The target is a bacterial protein containing an Imm33 immunity protein domain.

Target sequence: MNNFGFVFATKMLVEGRRKVRFMYREQPDDHNDSGWRFFCGDEDQEYADNPDNIAIFDINTILEIDDSILPLLNSPFGTAFEREDENAPFEVSKDFAFDEEDD

Starting binder, a nanobody numbered sequentially along its chain: QVQLVESGGGLVQAGGSLRLSCAASGRTSGIDIMGWYRQAPGKQRELVAAIMKGDSTKYGDFVKGRFTISRGNAKNTVYLQMNSLSVEDTAVYYCAAFALKIGPGRISFDSDQDYWGQGTQVTVSS

Predicted starting complex, target first:
Amino acid sequence: MNNFGFVFATKMLVEGRRKVRFMYREQPDDHNDSGWRFFCGDEDQEYADNPDNIAIFDINTILEIDDSILPLLNSPFGTAFEREDENAPFEVSKDFAFDEEDD
Amino acid sequence: QVQLVESGGGLVQAGGSLRLSCAASGRTSGIDIMGWYRQAPGKQRELVAAIMKGDSTKYGDFVKGRFTISRGNAKNTVYLQMNSLSVEDTAVYYCAAFALKIGPGRISFDSDQDYWGQGTQVTVSS
């Protein structure tokens, strides 16, 4: 059975127990990496650019905070989702670039 | 430049318990994740348990609450408490340590810094 792998999320999301408002799945280099990254939407650019504000977790840590992401977790690599607020449905993010160097 | 040494494996009857230990030495300050993987003959290596900086944990689905990973006071040692063992748990158990690549706006695994122990055999007899 395939392991889902580890996920990354901001400490603001996890320590603040904030719902997910932005998530994307990039192609990982490592079998342990699920590719998923999660954000609560209140992270400004300076916060998100600081690697000390991002940490590695089990997906169940995120699901205990926000189980609305569960239907999206099997989405293919290269998918991004966003929503306007914590109670809105997720929509596919059309503007997200998966390699920031390519922007 | 990181060495991992496992101990605590052996033979145990079904329903029994074992405690595995893994000590890391060398340049350990860069390790972000320590954990246990297992491999039975003819099967793929699979995650048993991991503990991350900040002490969050991850378990393989088959663990179902029977195993607990923990960190020693020195932070360079991890333990795996294995309870309610069954014959399906028979495998070589490997300690592993991993590091992350950290850059502007990007964080991922550093595949050049994967460290593995030599493994310890756990055999569960019925």

Every structure and change in binding here is computed, not measured.

## Round 1: I33N, R106E, D114I

In the binder, Ile33 packs against target Phe6 and Ile56, Arg106 grazes target Phe98, Asp99 and Glu100, and Asp114 lies near the like-charged target Asp30. Should I33N, R106E and D114I go forward together?

No; they are predicted to undermine binding severely, and no reliable pose emerges. Lost hydrophobic packing may outweigh any relief of repulsion, but the three effects cannot be separated.

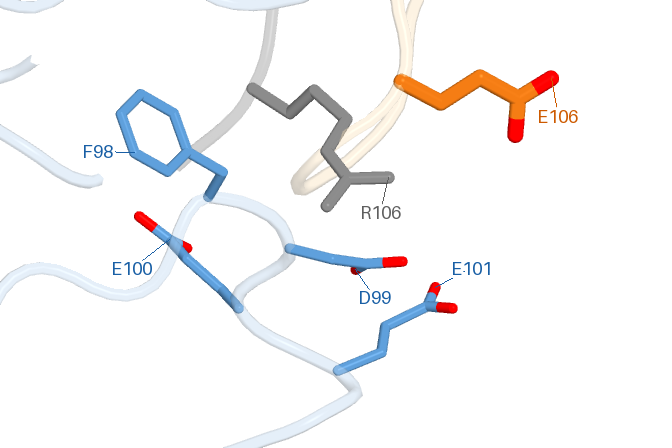
R106E laid onto the earlier pose, with the old side chain gray, the new one orange and target residues Phe98 to Glu101 blue. Each close-up shows one of several predicted models, with close polar atoms joined by dashes; the discussion ignores those that don't recur across predictions.

## Round 2: L100F

Leu100, in the binder's CDR3 loop, rests on target Phe8 and Ile56. How does L100F rate?

Highly beneficial, the prediction says, and it enters the working design. Phenylalanine keeps both contacts and adds target Pro51 and Ile54, probably covering this hydrophobic patch more fully.

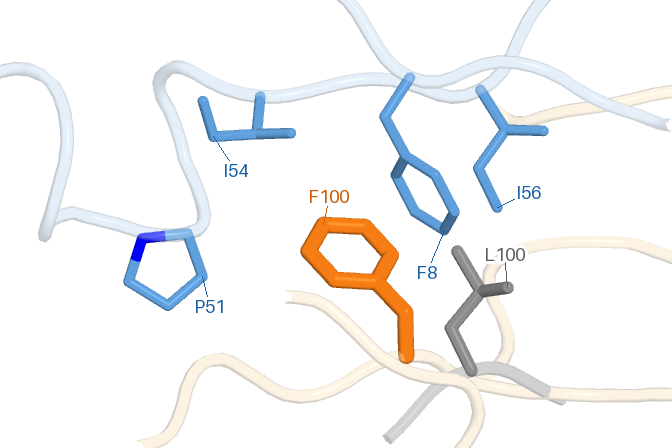
L100F with target Phe8, Pro51, Ile54 and Ile56.

## Round 3: S108F

Ser108 in CDR3 has no lasting contact with the target. Could S108F boost affinity?

No, predicted binding drops sharply, with no dependable pose. An aromatic ring may suit these charged surroundings poorly.

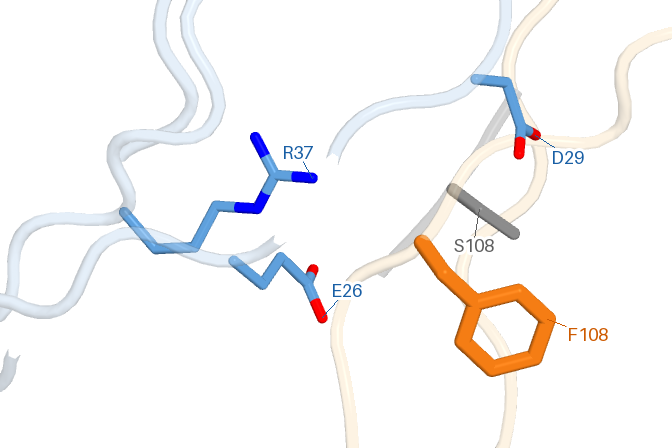
S108F with target Glu26, Asp29 and Arg37.

## Round 4: I102F

Ile102 in CDR3 leans on target Pro51. What does I102F do to binding?

It greatly impairs predicted binding, and the binder's placement becomes uncertain. This spot may lack room for a rigid ring.

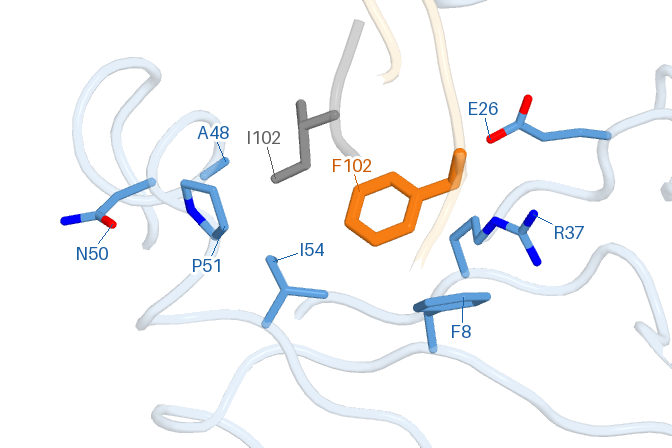
I102F laid onto the earlier pose, with target Ala48, Asn50, Pro51 and Ile54.

## Round 5: F100T

The binder's Phe100 covers target Phe8, Pro51, Ile54 and Ile56. Does F100T reduce binding?

Yes, computed binding falls steeply. The pose shifts and threonine reaches only Ile56, apparently too small and polar to span the patch.

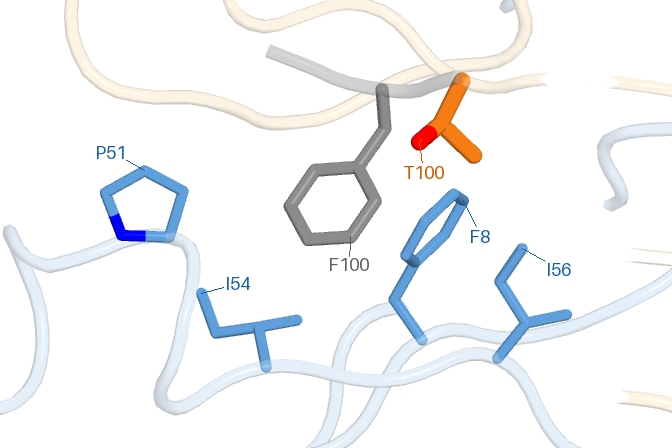
F100T with target Phe8, Pro51, Ile54 and Ile56.

## Round 6: K58V

Lys58 in CDR2 forms a salt bridge with target Asp58, hydrogen-bonds to the target's Phe4 backbone and lies against its Gly5 and Phe6. How would K58V change the interaction?

It is predicted to weaken it. Valine touches target Ile56, Phe57 and Asp58, which probably does not repay the loss of both polar bonds.

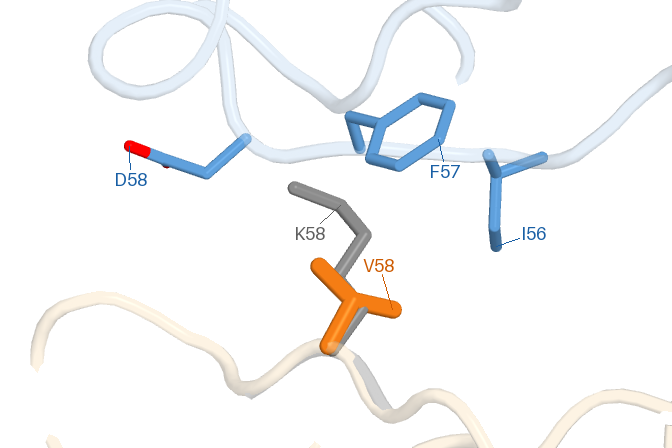
K58V with target Ile56, Phe57 and Asp58, the old binder laid onto the new pose.

## Round 7: M52S

Met52 in CDR2 sits against target Phe6, Ile56 and Phe57. Does M52S belong in affinity maturation?

No; it badly undermines modelled binding and leaves no trustworthy pose. A short, polar serine is probably a poor partner for three hydrophobic residues.

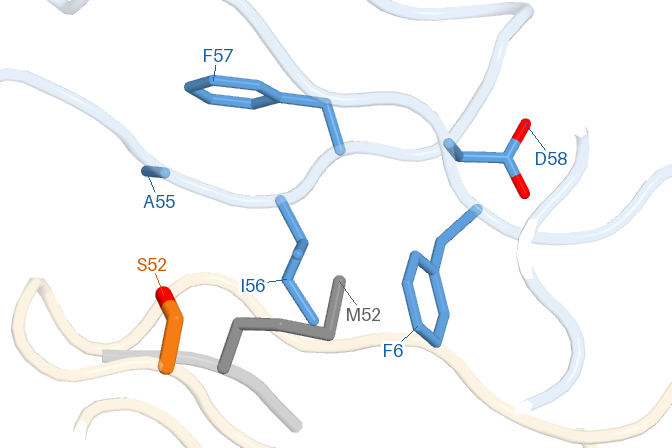
M52S with target Phe6, Ile56 and Phe57.

## Round 8: F98T

The binder's Phe98, in CDR3, packs against target His31. How does F98T rate as a modification?

Very harmful, by prediction, with no clear pose. Threonine may be unable to replace the broad surface that meets the histidine.

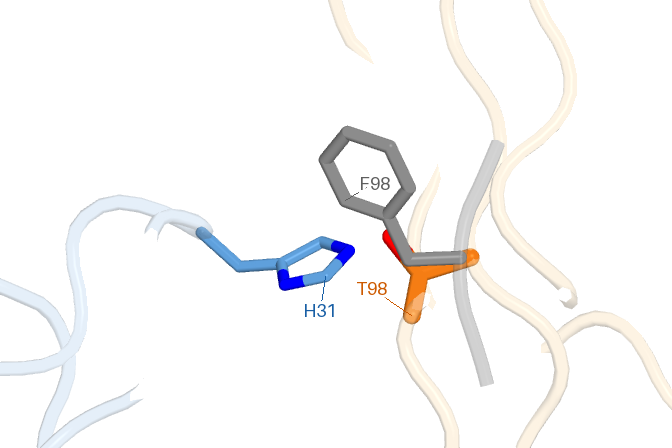
F98T laid onto the earlier pose, with target His31.

## Round 9: F109Y

Phe109 in CDR3 nestles among target Phe8, His31, Asp33 and Ile56, and its backbone hydrogen-bonds to target Asp29. Could F109Y boost affinity?

No, binding is expected to fall greatly, and the complex cannot be modelled reliably. Tyrosine adds only a hydroxyl, which suggests a tight fit or a cost for burying that group.

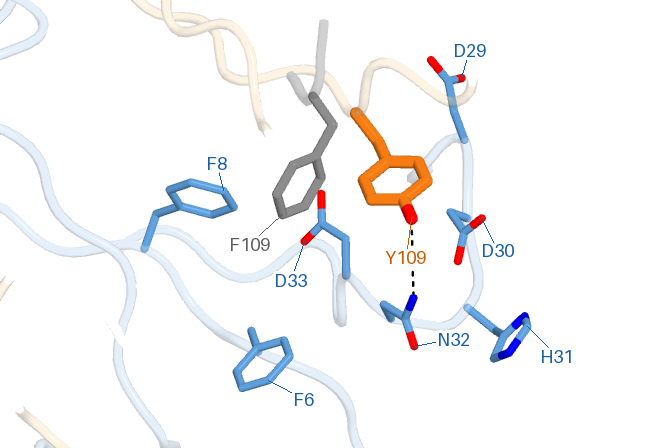
F109Y with target Phe8, Asp29, His31 and Asp33.

## Round 10: F98I, F100H, I102L

In CDR3, Phe98 meets target His31, Phe100 covers the patch around target Phe8, and Ile102 touches target Pro51. What do F98I, F100H and I102L do together?

They severely impair computed binding, and no convincing pose remains. Reshaping three packing residues probably spoils the fit, though none can be blamed individually.

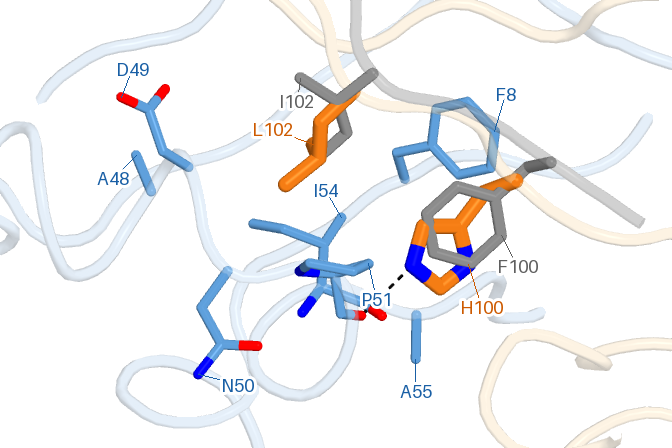
F100H and I102L with target Phe8, Pro51 and Ile54.

## Round 11: S56Y

Ser56 in CDR2 only brushes target Ile56 and Phe57. Does S56Y reduce binding?

No, it increases predicted binding and joins L100F in the working design. Tyrosine lies against target Val14, Phe57 and Thr61, apparently burying surface beyond serine's reach.

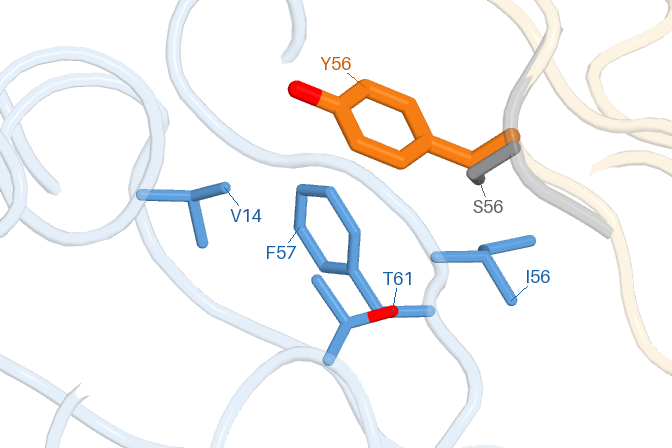
S56Y with target Val14, Ile56, Phe57 and Thr61.

## Round 12: G103R

Gly103 in CDR3 makes no consistent target contact. How would G103R change the interaction?

It would weaken it greatly, according to the prediction. Arginine finds no steady partner either, and binder Lys58 loses its hydrogen bond to target Phe4. The contacts do not clearly explain so large a drop.

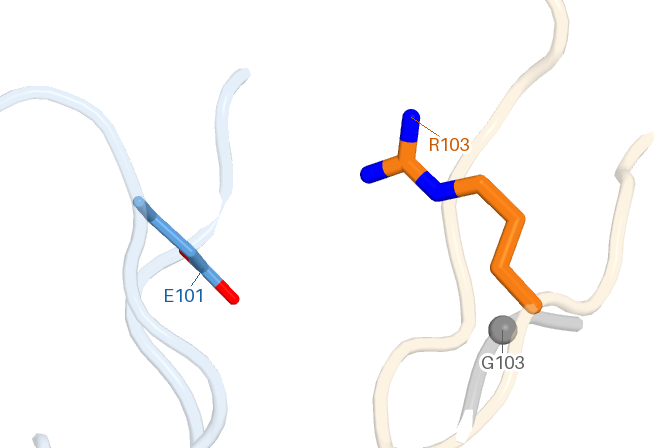
G103R with target Glu101.

## Round 13: F109H

The binder's Phe109 contacts target Phe8, His31, Asp33 and Ile56. Should F109H be carried forward?

No; modelled binding suffers heavily and the pose is unresolved. Like tyrosine, histidine is more polar than phenylalanine, so this site seems to prefer a nonpolar ring.

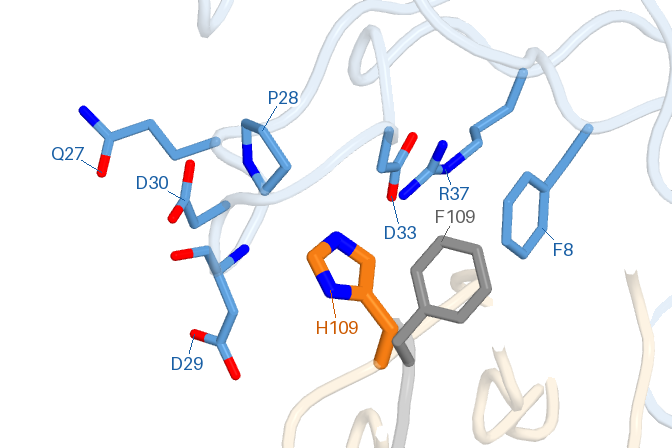
F109H with target Phe8, Asp29, Asp30 and Asp33.

## Round 14: M52A, K58V, S108R

In the binder, Met52 contacts target Phe6, Ile56 and Phe57, Lys58 pairs with target Asp58, and Ser108 skims target Asp29 and Arg37. How do M52A, K58V and S108R rate together?

Harmful, as computed. In a shifted pose, Arg108 forms a salt bridge with target Asp29, but Ala52 scarcely reaches target Ala55, and Val58 meets target Ile56, Phe57 and Asp58 without a charge pair. The CDR2 losses probably outweigh the new bridge.

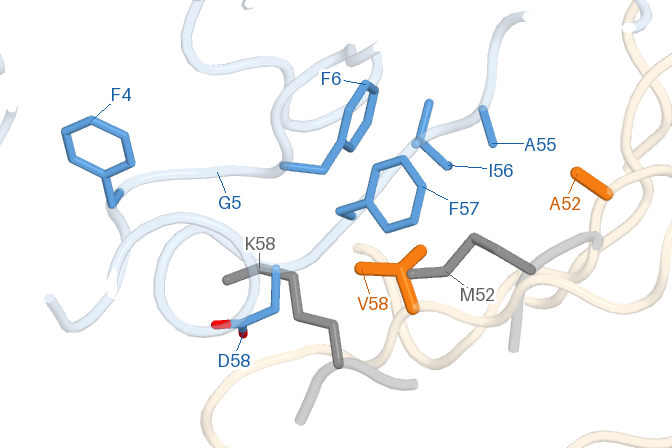
K58V and M52A with target Phe6, Ala55, Ile56, Phe57 and Asp58.

## Round 15: F100I

The binder's Phe100 still spans target Phe8, Pro51, Ile54 and Ile56. Could F100I raise affinity?

No, predicted binding is far weaker. The pose moves and isoleucine keeps only Phe8 and Pro51, suggesting that the patch needs a ring's breadth as well as hydrophobicity.

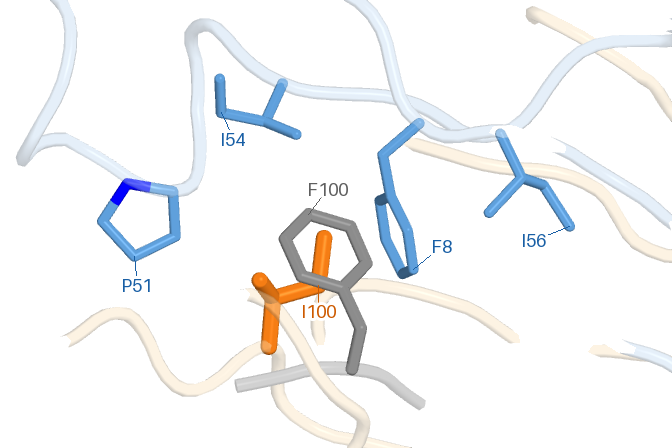
F100I with target Phe8, Pro51, Ile54 and Ile56.

## Round 16: G103R, P104R, S108R

In CDR3, Gly103 has no steady partner, Pro104 grazes target Glu101, and Ser108 brushes target Asp29 and Arg37. What do G103R, P104R and S108R do to binding?

They enhance predicted binding, and all three enter the working design. The pose shifts: Arg104 forms a salt bridge with target Asp99, Arg108 rests on target Glu26, and Arg103 remains unpaired. The binder's framework Arg45 also pairs with target Asp30. Positive charge plausibly suits this acidic surface, but no single substitution can take the credit, and G103R alone fares badly.

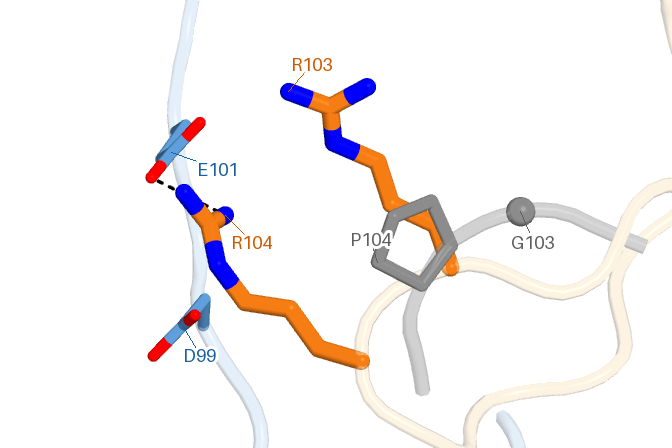
P104R and G103R with target Asp99 and Glu101.

## Round 17: Y56Q, F98L, F100R

Binder Tyr56 now lies against target Lys11, Ala55 and Phe57 and hydrogen-bonds to target Glu15. Binder Phe98 meets target His31, while Phe100 covers target Phe8, Pro51 and Ile54. Do Y56Q, F98L and F100R reduce binding?

Yes, drastically in the prediction, with no credible pose. Removing three rings while bringing a charge to a hydrophobic patch is the likely combined cause.

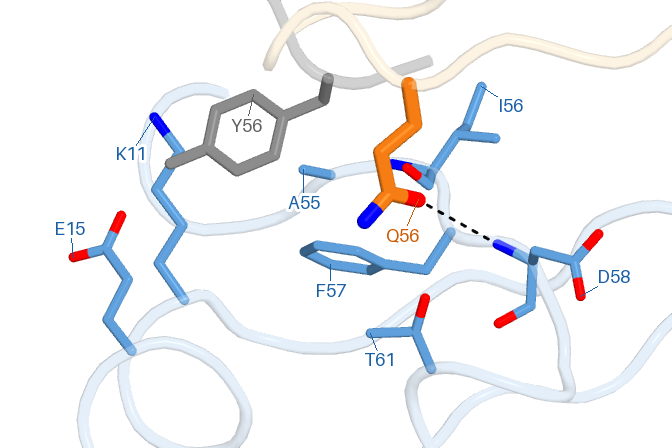
Y56Q with target Lys11, Glu15, Ala55 and Phe57.

## Round 18: G105I

The backbone of Gly105 in CDR3 hydrogen-bonds to target Tyr24. How would G105I change the interaction?

It is expected to weaken it greatly. Isoleucine keeps that bond and adds contact with target Phe96, but among other rearrangements binder Arg45 loses its salt bridge to target Asp30. The loop may need glycine's flexibility, though the contacts leave this unsettled.

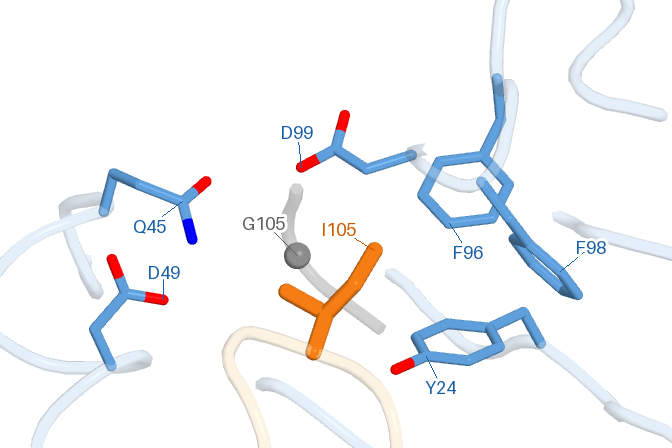
G105I with target Tyr24 and Phe96.

## Round 19: Y56R, R108Y, F109V

In the binder, Tyr56 engages target Lys11, Glu15, Ala55 and Phe57, Arg108 touches target Glu26, and Phe109 sits among target Phe6, Phe8, His31 and Asp33. Should Y56R, R108Y and F109V be adopted?

No; together they severely undermine computed binding and leave the pose in doubt. Lost aromatic packing at positions 56 and 109 and lost charge at 108 may all contribute.

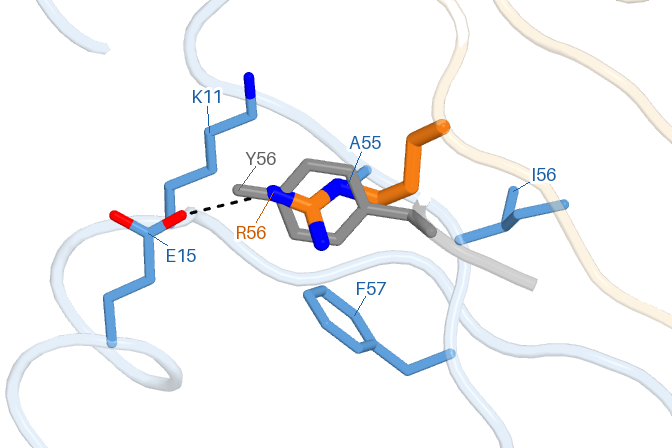
Y56R with target Lys11, Glu15, Ala55 and Phe57.

## What the predictions favor

The best design comes from round 16. It carries S56Y, L100F, G103R, P104R and S108R, has a confidently modelled interface and is predicted to bind far better than the start.

Final sequence: QVQLVESGGGLVQAGGSLRLSCAASGRTSGIDIMGWYRQAPGKQRELVAAIMKGDYTKYGDFVKGRFTISRGNAKNTVYLQMNSLSVEDTAVYYCAAFAFKIRRGRIRFDSDQDYWGQGTQVTVSS

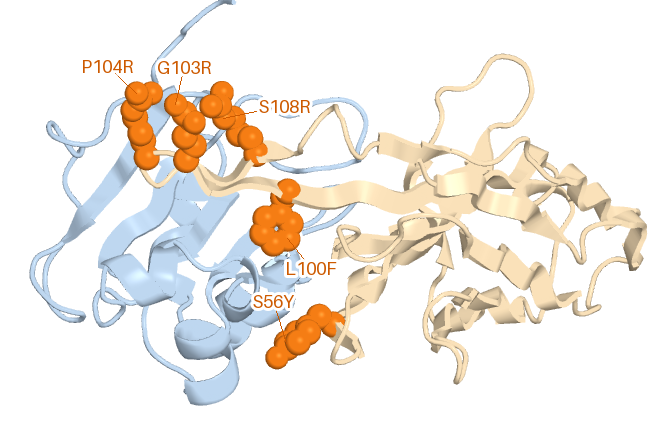
The final complex, with the target pale blue, the binder pale orange and side chains that differ from the start as orange spheres.

The predictions favor a binder that covers the target's hydrophobic surface around Phe6, Phe8, Pro51, Ile54 and Ile56. CDR3 does much of this, with phenylalanine at 100 and 109 and isoleucine at 102 and at the untested 107, while its Phe98 meets target His31. In CDR2 they favor a long nonpolar side chain at 52, tyrosine at 56, and lysine at 58 to pair with target Asp58. Arginines at binder positions 104 and 108 face acidic target residues, though their predicted benefit appears only together with Arg103.

They argue against shrinking the binder's packing residues or making them more polar, placing aromatic rings at 102 or 108, replacing Gly105 with a bulky branched residue, and adding arginine at 103 on its own.